A binder for this site has to cover greasy side chains without stranding the charged groups among them. The target, a phage related protein from Neptunomonas, presents strands bearing leucines, a tryptophan, an arginine and a glutamate, beside a helix that mixes valines with more arginines. Burying the nonpolar parts is favorable, but a charge stripped of water needs a partner.

Target sequence: MKNNYQWLSDMLGKPWRAYATGENVEGVEAWDCWGVVVHAFYQLHGVALDRHLDIPTKSPRSFVRVVAQEITSGHWRQISHQKHGCVVLLATATRFHHIGIWLDINGGRLLHSTEGVGVALDSSAHLSNYNLVEYWEYVG

The starting design is a helical minibinder of 71 residues: MSPFEILTIMEVKYDDSDNVEDAKKVKKELEDLLKEFSKMPDSKEIRFVKSRLEEMIELIKEKIEELKKKQ

All structures and mutation effects here are computed by a model, not measured. Each design is made from the best design so far and compared with it, and mutations are always in the binder.

Design 1. What does Asp15Ala do? Asp15, on the binder's helix 1, only grazes target Arg65.

Prediction: Predicted affinity decreases sharply, and the model cannot place the binder reliably. So faint a contact does not explain this, though negative charge near the target's arginines may matter.

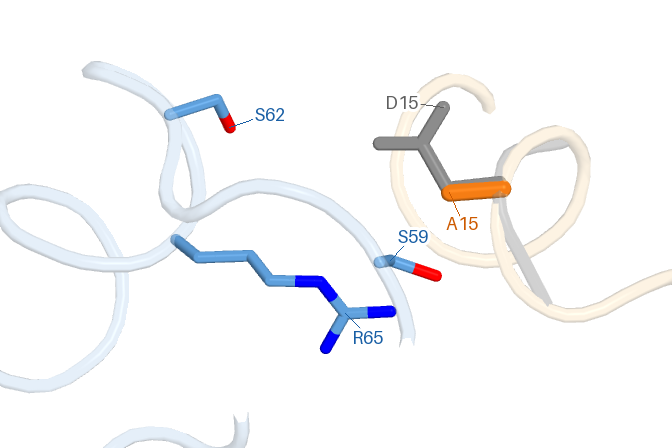
Asp15Ala laid onto the earlier pose, with the old side chain gray, the new one orange, and target Ser59, Ser62 and Arg65 blue. In every panel, a dashed line is a polar contact in that particular model; the text goes by what most predictions agree on, which may be fewer bonds.

Design 2. How do Asp16Trp, Phe48Gln and Glu55Asn fare together? Asp16 on helix 1 forms a salt bridge with target Arg65. On helix 3, Phe48 lies against target Ala91, Thr94, Arg95, Phe96 and Leu132, and Glu55 hydrogen-bonds to Thr94.

Prediction: The set is predicted to destabilize the complex greatly, leaving no dependable pose. Two negative charges and a well-packed ring go at once, so no single loss can be blamed.

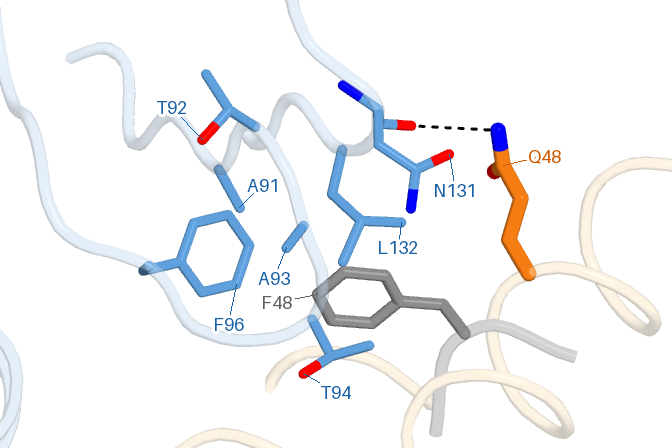
Phe48Gln with target Ala91 through Thr94, Phe96, Asn131 and Leu132.

Design 3. What happens with Phe48Gly alone, which removes the ring from between target Ala91, Phe96 and Leu132?

Prediction: This design is far less likely to bind, by the model, and its position is uncertain. Glycine probably leaves a gap that nothing else in this sequence makes up for.

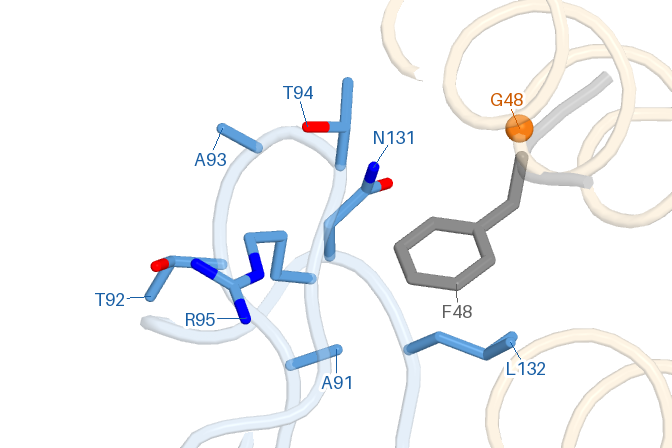
Phe48Gly on the earlier pose, with target Ala91 through Arg95, Asn131 and Leu132.

Design 4. And Phe48Asn, which puts a small amide against the same target patch?

Prediction: Predicted binding is again much reduced, with no convincing complex. An amide seems a poor substitute for the ring's nonpolar surface, so the starting design remains the best design so far.

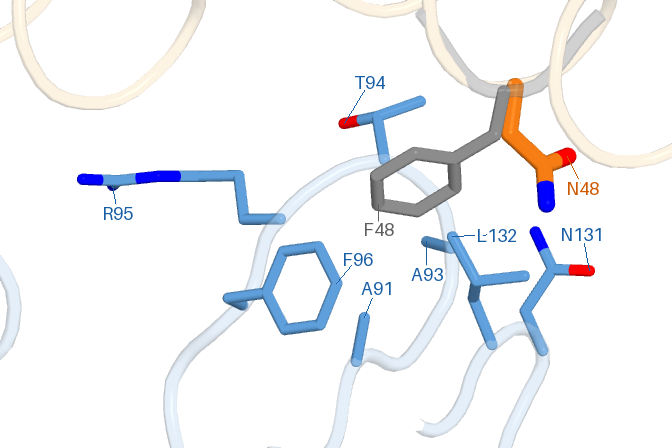
Phe48Asn on the earlier pose, with target Ala91, Ala93 through Phe96 and Leu132.

Design 5. What follows from Pro3Leu, Val12Glu and Arg52Leu? On helix 1, Pro3 rests on target Leu132 and Val12 on target Arg65. On helix 3, Arg52 lies against target Thr94 and Arg95, bringing two positive charges close.

Prediction: The combination is expected to hurt. Leu3 keeps the Leu132 contact and adds a backbone hydrogen bond to target Glu134, Glu12 bonds to target Gln69, and Leu52 meets target Phe96. However, binder Asp16 loses its salt bridge to Arg65, which may outweigh relief of the charge repulsion.

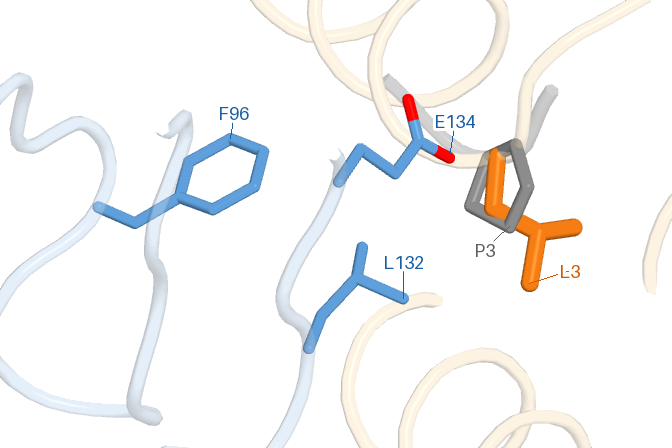
Pro3Leu with target Phe96, Leu132 and Glu134.

Design 6. What does Glu45Ala do on helix 3, where the glutamate presses against target Leu132?

Prediction: Predicted affinity increases, and Glu45Ala is carried forward. Ala45 only brushes target Asn131 and Leu132, so the gain plausibly comes from taking a charge away from a nonpolar surface. Alanine also suits a helix.

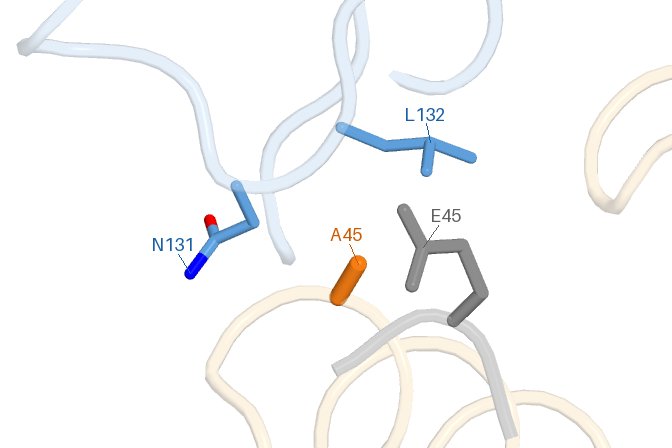
Glu45Ala with target Asn131 and Leu132.

Design 7. How does Phe48Gly fare with Ala45 present? The ring now contacts target Ala91, Thr92, Phe96, Asn131 and Leu132.

Prediction: Predicted binding is reduced, though less severely than in design 3. Gly48 scarcely reaches target Ala93 and Asn131. The lost packing still appears costly, but this background seems to bear it better.

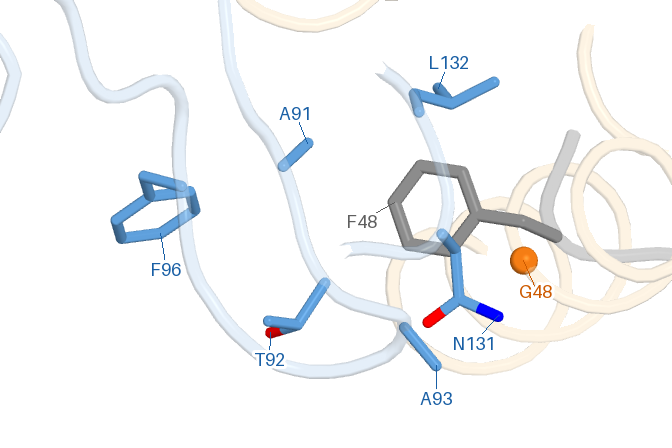
Phe48Gly with target Ala91 through Ala93, Phe96, Asn131 and Leu132.

Design 8. What about Pro3Asn, at the start of helix 1, where proline touches target Leu132?

Prediction: Predicted binding is essentially unchanged, and the mutation is not kept. Asn3 retains that contact and gains a backbone hydrogen bond to target Glu134, as expected when a backbone NH replaces proline's ring nitrogen. Binder Ser2 picks up target Trp136 while binder Tyr14 leaves target Arg61, so gains and losses may cancel.

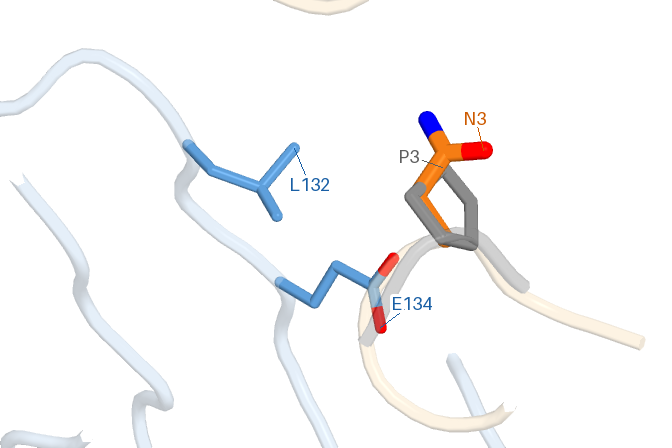
Pro3Asn with target Leu132 and Glu134.

Design 9. What is the effect of Ser2Glu? Ser2, in the loop before helix 1, hydrogen-bonds to target Glu134.

Prediction: A large drop in predicted affinity follows, and the model finds no trustworthy arrangement. A small hydrogen-bond donor becomes a longer acid facing another acid, which probably costs the bond and adds repulsion.

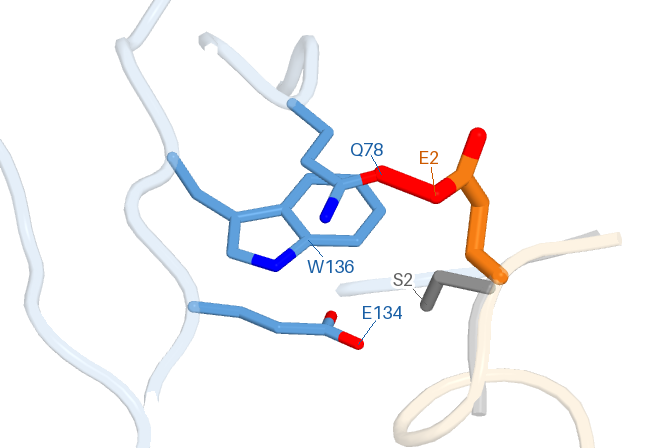
Ser2Glu with target Gln78, Glu134 and Trp136.

Design 10. How does Phe4Leu fare? This helix 1 ring sits among target Leu89, Leu90, Ala91, His97, Leu132 and Glu134, and its backbone hydrogen-bonds to Glu134.

Prediction: The mutation is predicted to destabilize the complex. Leu4 keeps the backbone bond and touches target Leu89, Phe96, Leu132 and Glu134, but not Leu90, Ala91 or His97. Binder Lys44 also stops packing against target Asn131. In this setting, leucine seems to fill the pocket less well.

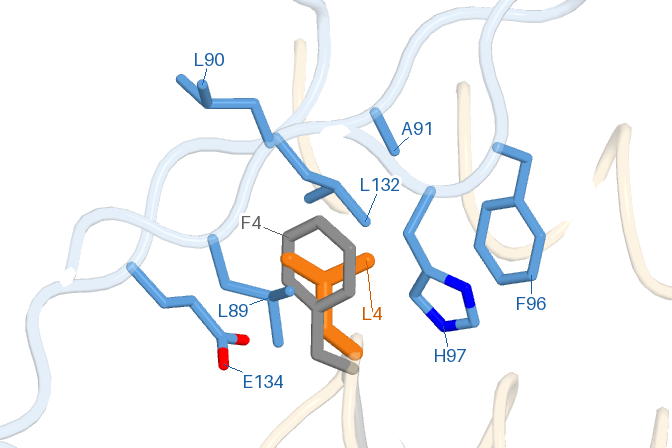
Phe4Leu with target Leu89 through Ala91, Phe96, His97, Leu132 and Glu134.

Design 11. What does the charge reversal Glu5Lys do on helix 1, where Glu5 lies along target Ile71 and Trp136?

Prediction: Predicted affinity stays about level, so Glu5 remains. Lys5 touches only Ile71, but binder Ser2 reaches Trp136, binder Ile9 meets target Thr72, and binder Asp15 pairs with target Arg61. The sign of the charge here appears to matter little.

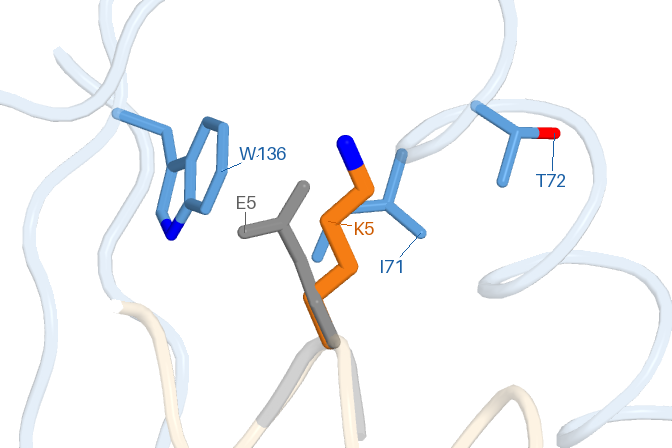
Glu5Lys with target Ile71, Thr72 and Trp136.

Design 12. What comes of Ser2Lys, Lys44Tyr and Phe48Trp? Ser2 bonds to target Glu134, and Phe48 covers the patch around target Phe96. Lys44, on helix 3, hydrogen-bonds to the backbone of target Ser128 and Tyr130 and leans on Asn131.

Prediction: The trio is expected to hurt badly, and no pose is credible. Crowding by larger side chains and loss of the serine and lysine hydrogen bonds are all plausible causes, which this design cannot separate.

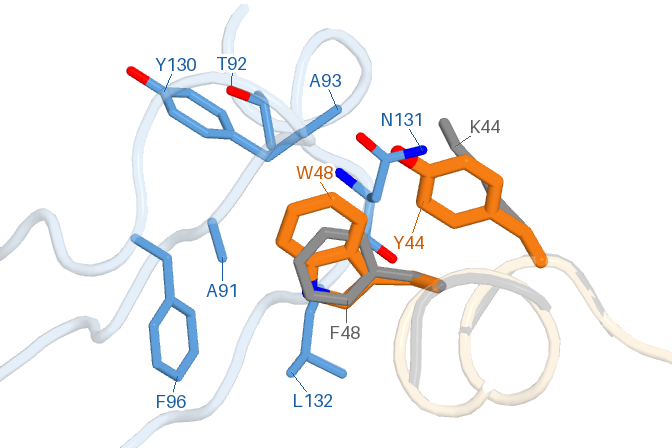
Phe48Trp and Lys44Tyr on the earlier pose, with target Ala91 through Ala93, Phe96 and Tyr130 through Leu132.

Design 13. And Ser2Pro, which replaces the serine bonded to target Glu134 with a rigid ring?

Prediction: Predicted binding is greatly reduced, with the placement again in doubt. Proline cannot donate a hydrogen bond. Since an acid, a ring and, in combination, a base all fare poorly here, serine's small hydroxyl is probably what fits.

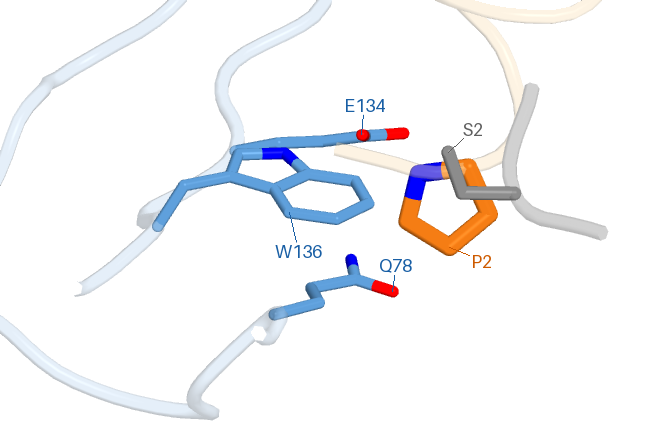
Ser2Pro on the earlier pose, with target Gln78, Glu134 and Trp136.

Design 14. What do Phe4Asp, Lys44Asp and Phe48Met do together? Both rings contact target Ala91 and Leu132, while Lys44 bonds to the target backbone at Ser128 and Tyr130.

Prediction: By the model, this design is much less likely to bind, and it has no reliable pose. Asp4 would bring a charge into a largely nonpolar pocket near target Glu134, and Asp44 cannot donate lysine's hydrogen bonds. Either could be responsible, and Met48 may contribute.

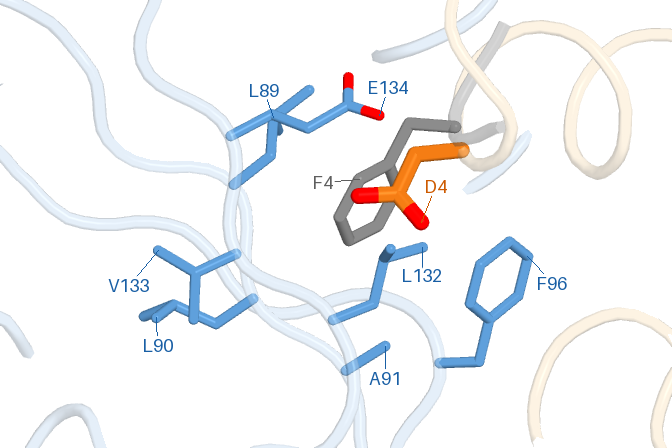
Phe4Asp on the earlier pose, with target Leu89 through Ala91, Phe96 and Leu132 through Glu134.

Design 15. How does helix 1 respond to Phe4Met, Glu11Gln and Val12Pro? Phe4 fills the pocket by target Leu89. Glu11 forms a salt bridge with target Arg61 and touches Val64 and Phe96, and Val12 rests on target Val64 and Arg65.

Prediction: Predicted affinity decreases steeply. Met4 and Pro12 keep their predecessors' contacts, but Gln11 touches Arg61 and Val64 without a salt bridge. Binder Asp15 switches from Arg65 to Arg61, and binder Lys44 loses its bond to target Ser128. The missing charge and a proline straining the middle of the helix are likely causes, though neither is isolated.

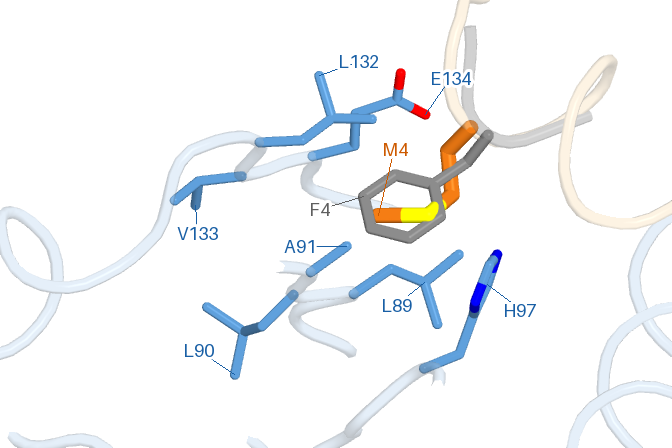
Phe4Met with target Leu89 through Ala91, His97 and Leu132 through Glu134.

Design 16. What does Pro3Lys do at the position resting on target Leu132?

Prediction: It is predicted to stabilize the complex and joins Glu45Ala in the best design so far. Lys3 keeps the Leu132 contact and makes the backbone bond to target Glu134, while binder Ser2 gains target Trp136. Asn3 does the same without benefit, so these contacts do not explain the gain. Positive charge near Glu134 may help, although no salt bridge appears.

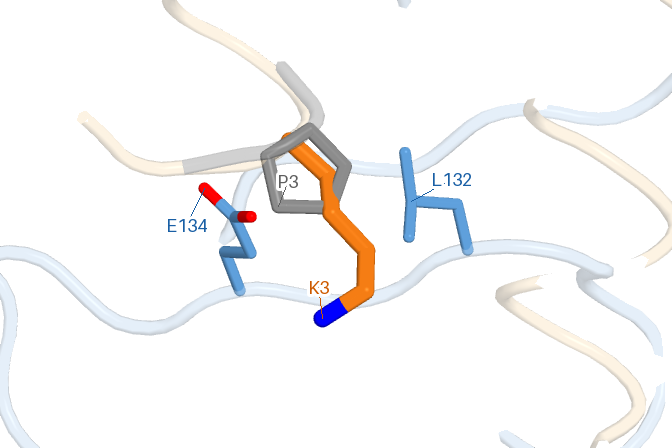
Pro3Lys with target Leu132 and Glu134.

Design 17. What happens when Phe4Leu, Phe48Gly and Arg52Gln come together? Phe4 spans target Leu89 through Ala91, Phe96, His97 and Leu132 through Glu134. Phe48 contacts target Ala91, Thr92, Phe96, Asn131 and Leu132, while Arg52 only skims Phe96.

Prediction: Predicted binding is improved, and all three are carried forward. Leu4 holds target Leu89, Leu90, Leu132 and Glu134, including the backbone bond, and Gly48 makes hardly any contact. Gln52 hydrogen-bonds to target His97 and the Thr92 backbone and lies against Arg95. Binder Glu11 gains a salt bridge to Arg95, and binder Lys44 a backbone bond to target Asn131, though some packing by binder Ser2, Leu7 and Thr8 is lost.

Phe4Leu and Phe48Gly each hurt when made alone, before Lys3 is present. Perhaps removing the rings lets a neutral glutamine settle against the target where arginine would be repelled, but the credit belongs to the combination.

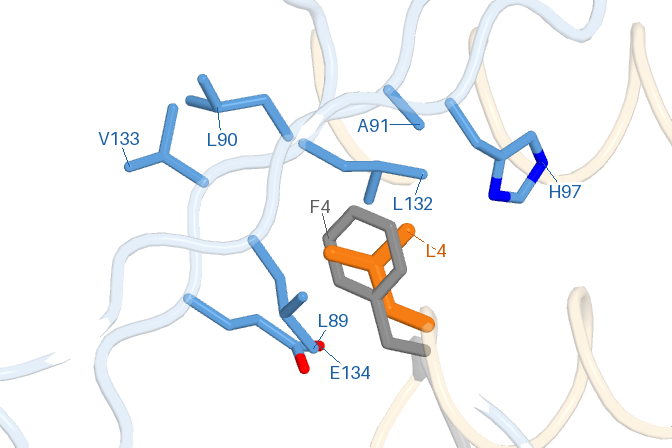
Phe4Leu with target Leu89 through Ala91, His97 and Leu132 through Glu134.

Design 18. What results from Leu7Val, Asp16Asn and Glu55Ala? Leu7 on helix 1 lightly touches target His97 and Leu132. Asp16 forms a salt bridge with target Arg65, and Glu55 with target Arg95.

Prediction: These mutations are expected to hurt considerably, and the model no longer settles on a complex. Removing the partners of both arginines is the likeliest reason, though valine's weaker preference for helices could add to it.

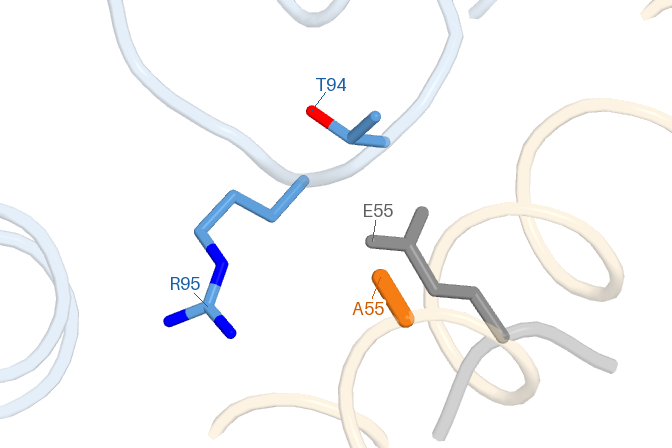
Glu55Ala with target Thr94 and Arg95.

Design 19. What do Val49Lys, Gln52Arg and Glu55Lys do on helix 3? Val49 sits against target Leu132, Gln52 bonds to target Thr92 and His97, and Glu55 pairs with target Arg95.

Prediction: The design is far less likely to bind, by the model, and lacks a dependable pose. Positive charges at 52 and 55 probably repel Arg95, while Lys49 would put a charge against leucine. Their separate shares are unknown.

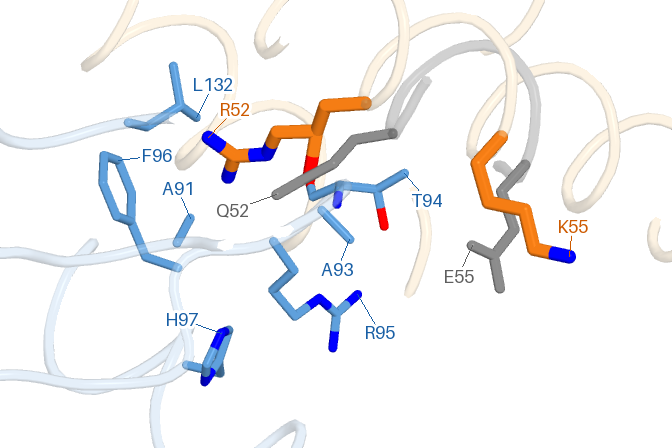
Gln52Arg and Glu55Lys with target Ala91, Ala93 through His97 and Leu132.

The best overall is design 17, carrying Pro3Lys, Phe4Leu, Glu45Ala, Phe48Gly and Arg52Gln. Its interface is modelled with confidence, and its predicted binding is far better than the starting design's.

Final sequence: MSKLEILTIMEVKYDDSDNVEDAKKVKKELEDLLKEFSKMPDSKAIRGVKSQLEEMIELIKEKIEELKKKQ

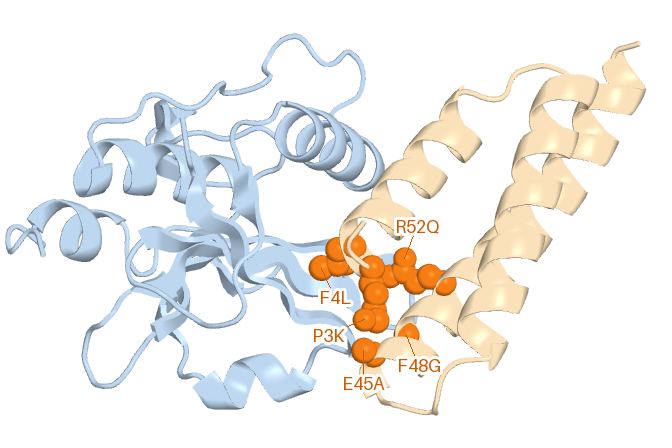
The final complex, with the target pale blue, the binder pale orange, and side chains that differ from the start as orange spheres.

The predictions favor a binder that grips the target's strands with the start of helix 1: serine at 2 and the backbones of 3 and 4 bond to target Glu134, with lysine preferred at 3 and a nonpolar side chain at 4 beside target Leu89 and Leu132. On helix 3, they favor lysine at 44 bonding to the target backbone, and small nonpolar residues at 45 and 49 near Leu132. Positions 4, 48 and 52 appear coupled. Phenylalanine is preferred at 4 and 48 when each is changed alone, yet leucine, glycine and glutamine together do better.

The predictions also favor acids at binder positions 11, 15, 16 and 55, facing target Arg61, Arg65 and Arg95, although only Asp15 is tested alone. They argue against replacing Ser2, removing either ring in isolation, or placing an acid against Leu132 and, less directly, against proline in the middle of helix 1 or positive charge beside Arg95.